# Reading a minibinder's interface with a thioredoxin-like protein

The binder covers a surface of mixed character: a helical face of aromatic and aliphatic side chains, with lysines and arginines along it and in the neighbouring loops. The target is a bacterial protein containing a thioredoxin-like fold, and the binder has 88 residues.

Target sequence: MKFFTYAPLLFFMLVSSVYSVETHLKQLLSPEETLKVIETIKERAIVFGEGDKEIHTFIDPYCSMSQRYLNFVFKKKSVMFKKYKIYLYLYELPRKKSKEMIKTIISSEYKEIVLKQVMINNEKIELDDDGDAEEIMEEISEAAEKIGVYKRPYILINGKAK

Starting binder: QQDEQEEQLFDFFQNGDFDEYFSSIEDYYILFFQLFAEVYGDDDEDGDEIEELFEQVVDNEDGEESKEKIKELILKLIKRIVEQKQQQ

A model of the two together, with the target as the first chain:
């Protein structure tokens, strides 16, 4: 068992308290319940890093803020991947109409490479349709709805949105 | 009560007691993105001066100067979040 200072979590709780009306409406589960839901989809994540501290982030491949987040993570990978293990969950923002791209990434044998091609390198890739990918998308979407994910990127450390 | 909590949070950031709660610059990077995404969301395609300043910090070595610059950007984001809520 690792002993972390919970300073980032405590700090985020203080910020959330200041904006409690919006946070209350959008966060449906306690931190512990959130972690239990995350465990149900953890095998569906695209994972980077070898650190001891877990980050779970919901992203959309066509969302510019998700792309900015991923660009930063890789630009600083020498420190980020040493401290964190980052689990990425593809969760469609409906207005981005990214469903077919998400299925293409999920069905790839090289998910990490394809994700970087799309989100970091802005490469066009041939879209692919894999029926199993839709089931995985639905599992992630159901978990995200239970957690109350309301934006992308949605970043969770120790079960709390930060 | 919410105005009191906001004043306490803002005073905490202004007095620079961040380091009691965050042990490394990586924690500040994550907090920055959580707040940045809150201010701009997924609809703002253009960054502004805050994003440019953040990229400049990221391009430099991870040290105390970079950490202090990130803290300043975090404070700016918190101010913008408060301003956005007051305008709604």
């Amino acid at each position: 068992m690792k002993f972390f200072t919970y300073a980032p979590l405590l700090f985020f709780m203080l910020v959330s308290s200041v904006y409690s009306v919006e946070t209350h409406l959008k966060q449906l589960l306690s931190p512990e319940e959130t972690l239990k839901v995350i465990e149900t989809i953890k095998e569906r994540a695209i994972v980077f890093g070898e650190g001891d501290k877990e980050i779970h982030t919901f992203i959309d491949p066509y969302c510019s803020m998700s792309q900015r987040y991923l660009n930063f993570v890789f630009k600083k990978k020498s420190v980020m991947f040493k401290k964190y293990k980052i689990y990425l969950y593809l969760y469609e923002l409906p207005r981005k109409k990214s469903k077919e791209m998400i299925k293409t990434i999920i069905s790839s044998e090289y998910k990490e490479i394809v994700l970087k091609q799309v989100m970091i390198n802005n490469e066009k890739i041939e879209l692919d349709d894999d029926g199993d990918a839709e089931e995985i998308m639905e599992e992630i979407s159901e978990a995200a709805e239970k957690i109350g994910v309301y934006k992308r990127p949605y970043i969770l450390i120790n079960g709390k949105a930060k | 009560q919410q105005d009191e909590q906001e004043e306490q949070l803002f005073d905490f950031f202004q007095n620079g007691d961040f380091d009691e709660y965050f042990s490394s610059i990586e924690d500040y990077y994550i907090l920055f993105f959580q707040l940045f995404a809150e201010v701009y969301g997924d609809d703002d395609e253009d960054g502004d001066e805050i994003e440019e300043l953040f990229e400049q910090v990221v391009d430099n070595e991870d040290g105390e100067e970079s950490k202090e610059k990130i803290k300043e950007l975090i404070l700016k984001l918190i101010k913008r979040i408060v301003e956005q809520k007051q305008q709604q």

At the start, the binder's third helix lies against target Y69, F72, M80 and Y84. The acidic loop after it reaches target R95, and the fourth helix meets target R68, K75 and K76.

Every structure and outcome here is a model's prediction, with nothing measured in a laboratory. Each trial edits the binder and is compared with the parent, the best design so far.

## Trial 1

What does Q5→F + D43→V do? Binder Q5 grazes target V18, while D43 forms a salt bridge with target R95.

Prediction: The variant ranks worse. F5 finds no lasting partner, and V43 only brushes target S64 and R95. Losing the charge pair is a plausible cause.

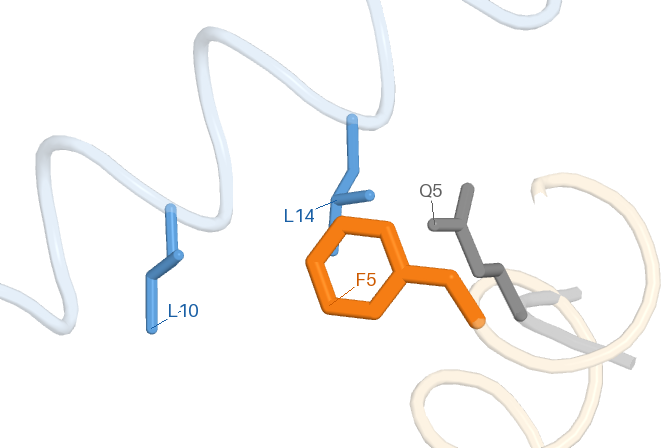
Q5→F near target L10 and L14, with the old binder laid onto the new pose; close-ups show old side chains gray, new ones orange and target residues blue. Here and below, any dashes link polar atoms that lie close in one sampled model; a bond that most other predictions lack is treated as absent in the text.

## Trial 2

How does F33→W + V58→L fare? Binder F33 rests against target R68, Y69 and F72, and V58 against target F72, K75 and K76.

Prediction: It comes out ahead and becomes the parent. W33 keeps those partners and adds target M65 and P153, while L58 matches valine's contacts. The broader ring probably covers more hydrophobic surface, though neither edit is tested alone.

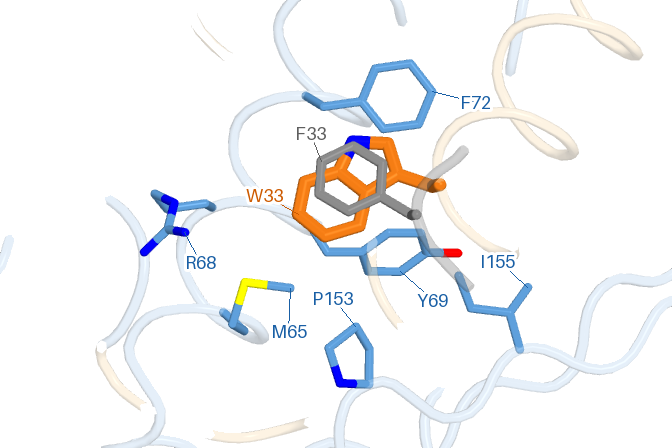
F33→W among target M65, R68, Y69, F72 and P153.

## Trial 3

What follows from Q5→E + D27→E + W33→M + D42→E? Binder Q5 skims target S17, D27 bonds to target K83 and Y84, and W33 spans target M65 to P153. D42 touches target L93, R95, K151 and R152.

Prediction: The design falls far behind. E5 is free, E27 loses target Y84, M33 loses target M65 and P153, and E42 moves to target C63 and K96. Even similar chemistry may fail when shape changes.

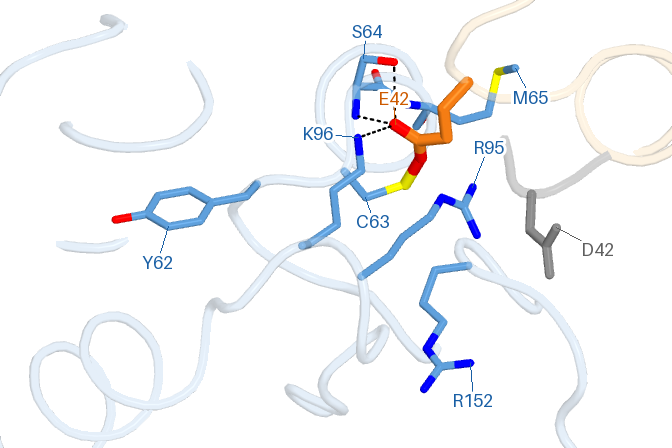
D42→E near target C63, R95, K96 and R152, with the old binder laid onto the new pose.

## Trial 4

What about Y21→D + L58→K? Binder Y21 touches target F4, and L58 sits against target F72, K75 and K76.

Prediction: The ranking is about level, and the parent stays. Both new residues lose contact as the pose shifts. Binder F12 and F13 pick up target V18 and V21, which may compensate.

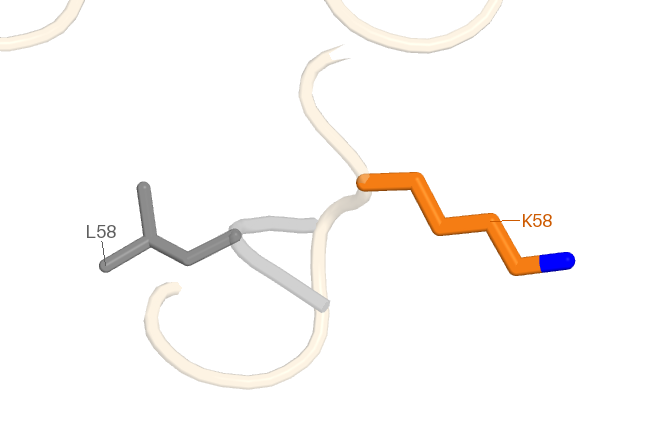
L58→K, with the old binder laid onto the new pose and no target residue close enough to draw.

## Trial 5

How does D27→S + I30→F compare? Binder D27 bonds to target K83 and Y84, and I30 nestles among target I55, F72, M80, Y84 and I157.

Prediction: It ranks far worse, and the model cannot place the binder reliably. Serine gives up the charge, and phenylalanine may crowd the pocket; either could be responsible.

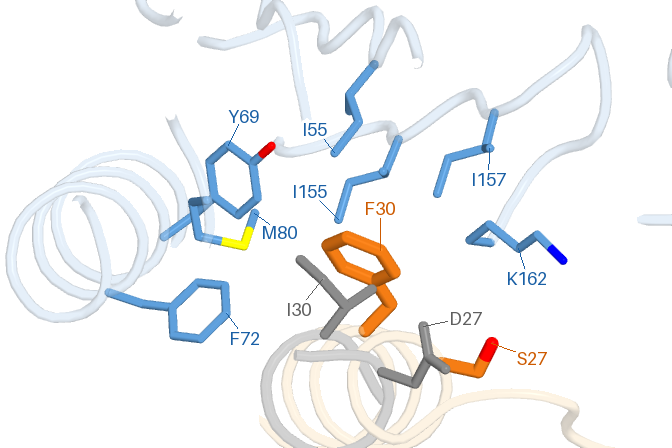
I30→F + D27→S, with target I55, F72, M80 and I157.

## Trial 6

What happens with E26→D + D44→E? Binder E26 lies along target V79, M80, K83 and Y84, while D44 grazes target S64, M65 and R95.

Prediction: This pair comes out far behind. The shorter D26 misses target M80, E44 has no steady partner, and binder N60 and D62 lose contacts with target K76. Glutamate's reach may matter at 26.

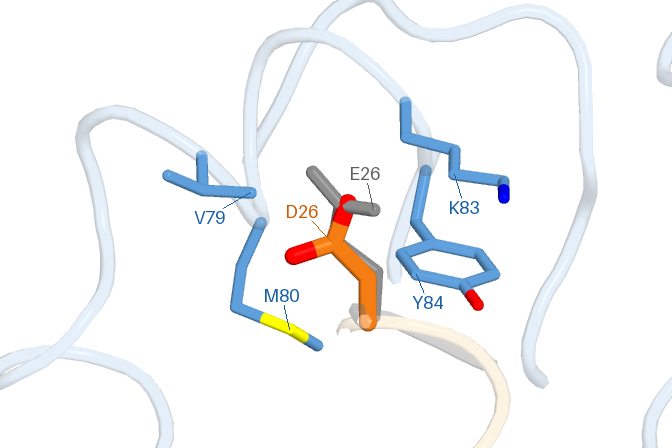
E26→D beside target V79, M80, K83 and Y84.

## Trial 7

Where does D11→E + E38→Q + E51→Y + Q84→R land? Binder D11 and Q84 have no regular partners. E38 hydrogen-bonds to target Y150 and K151, and E51 forms a salt bridge with target R68.

Prediction: It ranks better, and all four edits carry forward. E11 and R84 stay free, Q38 makes only glancing contact, and Y51 lies against target R68. The pose shifts, bringing binder L31 to target K162 and binder D43 to target K96. The edited residues' own contacts do not explain the gain.

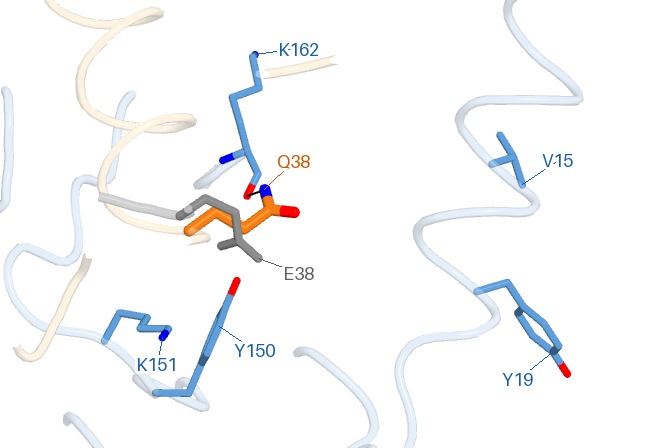
E38→Q near target Y150, K151 and K162.

## Trial 8

What comes of Q8→L + F12→S + E26→W + Y40→V? Binder Q8 and F12 are free, E26 lines target V79, M80, K83 and Y84, and Y40 touches target M65.

Prediction: The result is far worse. L8 and S12 remain free, V40 hardly reaches the target, and W26 adds target F72 and K76. In the shifted pose, binder S24 and D27 lose their bonds to target K83, perhaps displaced by tryptophan's bulk.

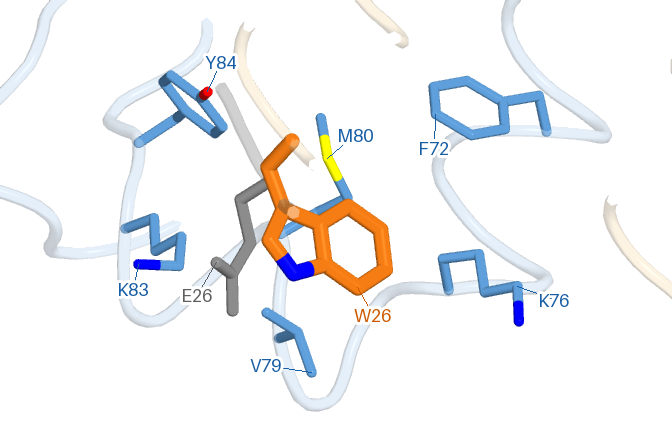
E26→W among target F72, K76, M80, K83 and Y84.

## Trial 9

How does L31→I + Q34→Y + D44→F + L58→E do? Binder L31 touches target K162, and Q34 hydrogen-bonds to the target backbone at I155 and K160. D44 pairs with target R95 and K151, and L58 meets target F72, K75 and K76.

Prediction: It finishes far behind. The pose moves, putting I31 and Y34 against target F12 and its neighbours. F44 trades salt bridges for packing with target M65 and R68, while E58 keeps leucine's contacts. The lost polar anchors may be the cost.

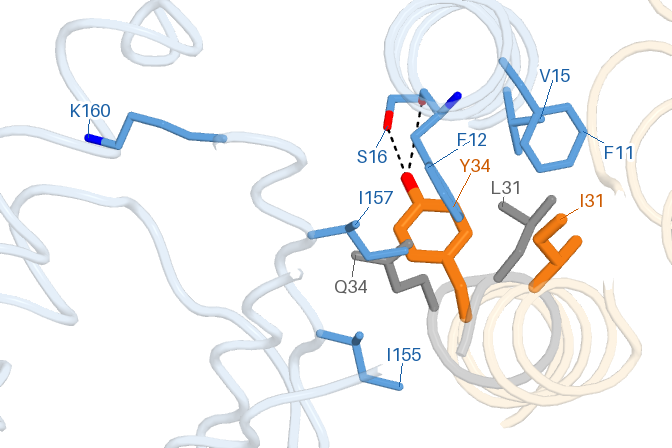
Q34→Y + L31→I near target F11, F12, V15 and S16.

## Trial 10

What does D3→L + D42→E bring? Binder D3 is free. D42 touches target L93 and K151, hydrogen-bonds to target R95 and R152, and forms a salt bridge with the latter.

Prediction: The variant ranks worse. L3 is also free, while E42, in a shifted pose, touches target C63 and pairs with target R95 and K96. As in trial 3, glutamate leaves target R152, suggesting that this niche suits aspartate's shorter length.

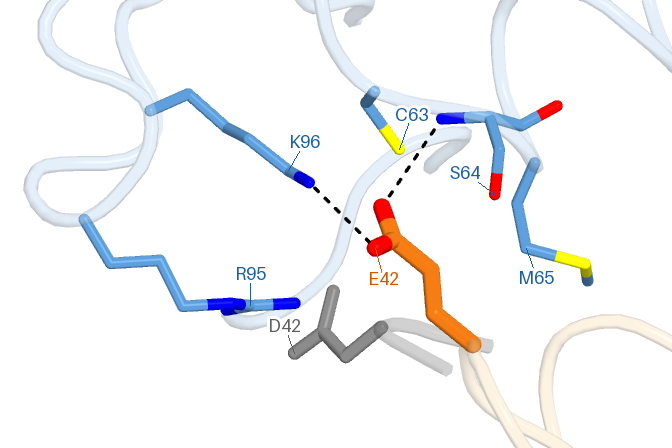
D42→E near target C63, R95 and K96, with the old binder laid onto the new pose.

## Trial 11

What about D27→Y + I30→E + F36→Y + D42→W? Binder D27 bonds to target K53, K83 and Y84, and I30 fills the pocket beside target M80. F36 touches target M65, and D42 holds target R152.

Prediction: It drops far behind, with no trustworthy placement. Burying a charge at 30 and removing salt bridges at 27 and 42 are all plausible causes.

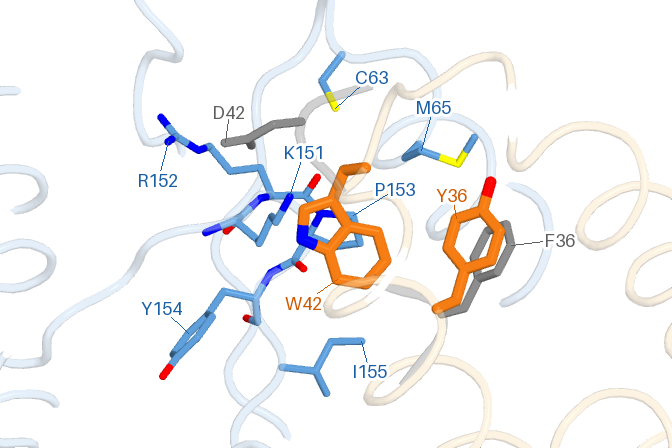
D42→W + F36→Y near target M65, K151, R152 and P153, with the variant laid onto the earlier design's pose.

## Trial 12

How does Q8→Y + E55→Y + L58→K + Q88→S fare? Binder Q8 and Q88 are free, E55 brushes target K75, and L58 contacts target F72, K75 and K76.

Prediction: The ranking is far worse and the pose uncertain. Lysine could be repelled by the target's lysines, but trial 4 tolerates that edit, so the cause is unresolved.

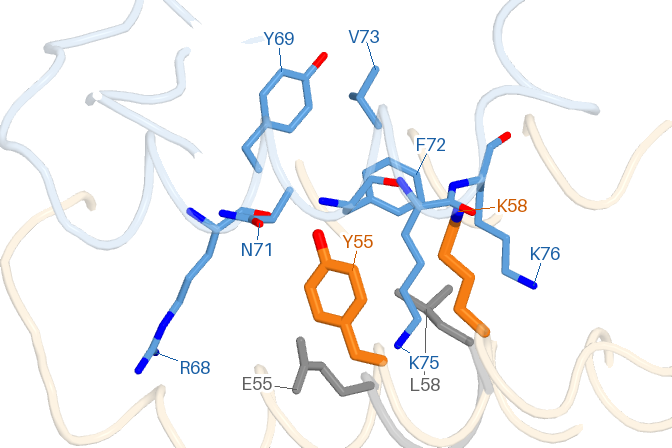
L58→K + E55→Y near target F72, K75 and K76, with the variant laid onto the earlier design's pose.

## Trial 13

What follows from F12→W + I30→F + F54→T + E55→D? Binder F12 is free, and I30 sits among target I55, M80, Y84 and I157. F54 touches target F72, and E55 skims target K75.

Prediction: This set comes out far behind, without a dependable pose. The shared edit with trial 5 again suggests crowding at 30, though threonine also removes an aromatic partner for target F72.

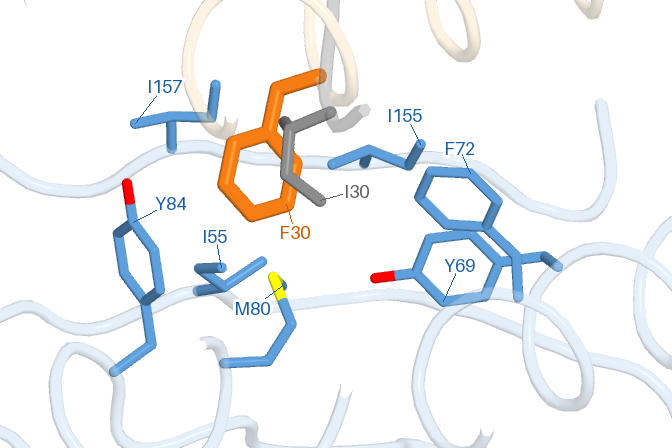
I30→F among target I55, M80, Y84 and I157.

## Trial 14

Where does L9→R + Y29→F + D43→E + D62→S land? Binder L9 grazes target L10, and Y29 touches target F72 and K76. D43 bonds to target S64, M65 and K96, and D62 pairs with target K76.

Prediction: It roughly ties with the parent, which stays. The pose shifts, R9 and S62 are free, and F29 keeps only target F72. E43 retains target S64 and K96, suggesting that either acid serves here.

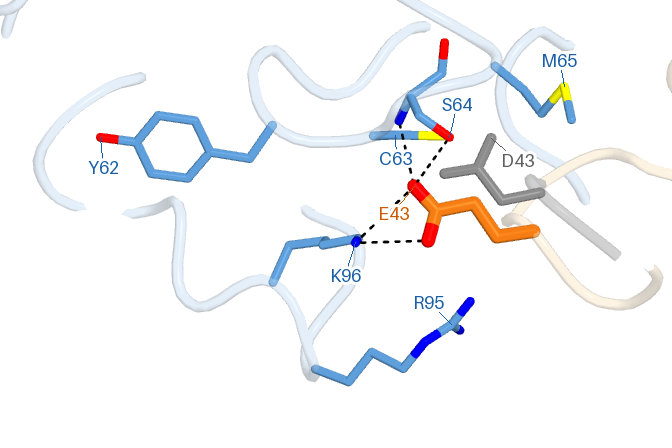
D43→E beside target S64, M65 and K96.

## Trial 15

What does E6→Y + G41→D do? Binder E6 is free, and G41 lightly touches target M65, K151 and R152.

Prediction: It ranks worse. Y6 gains target L14 and V18, and D41 pairs with target K151. However, the pose shifts, and binder L31 and Y40 lose target K162 and M65. Losing glycine's flexibility may disturb the loop.

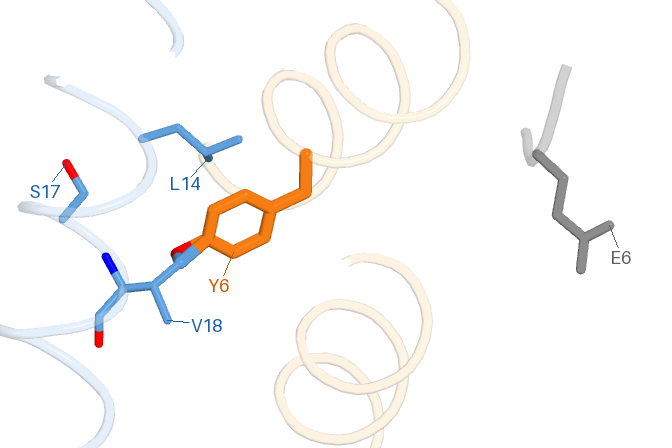
E6→Y near target L14, S17 and V18, with the old binder laid onto the new pose.

## What this target wants

The best design comes from trial 7 and carries D11→E + F33→W + E38→Q + E51→Y + V58→L + Q84→R. It ranks far better than the start, with a confidently predicted interface.

Final binder: QQDEQEEQLFEFFQNGDFDEYFSSIEDYYILFWQLFAQVYGDDDEDGDEIYELFEQVLDNEDGEESKEKIKELILKLIKRIVERKQQQ

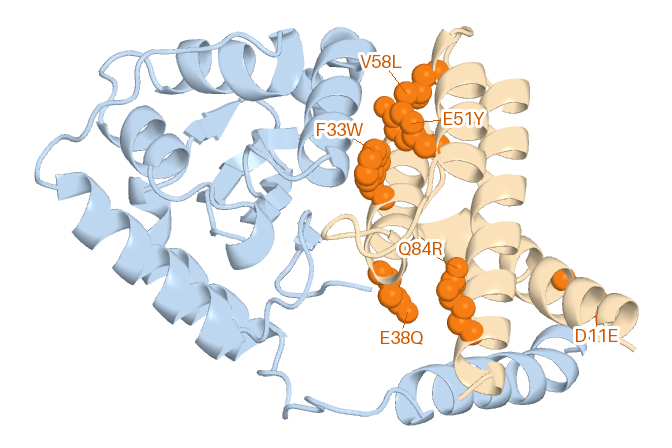
The final complex, with the target pale blue, the binder pale orange and side chains that differ from the start as orange spheres.

Because edits come in groups, preferences at single positions are inferences. The predictions favor a hydrophobic centre on the binder's third helix: isoleucine at 30 beside target I55, M80, Y84 and I157, and tryptophan at 33 against target Y69, F72 and P153. Aromatic residues at binder positions 29 and 54 also cover target F72. Leucine at 58 fits nearby, but appears less essential.

Around that centre, the predictions favor polar side chains of the right length. Binder E26 and D27 meet target K83 and Y84, Q34 bonds to the target backbone, D42 holds target R152, and an acid at 43 reaches target K96.

Avoid bulk or charge at binder position 30, shortening or enlarging 26, lengthening 42 and stripping the loop of its acids. New contacts that displace established ones tend to accompany worse predictions.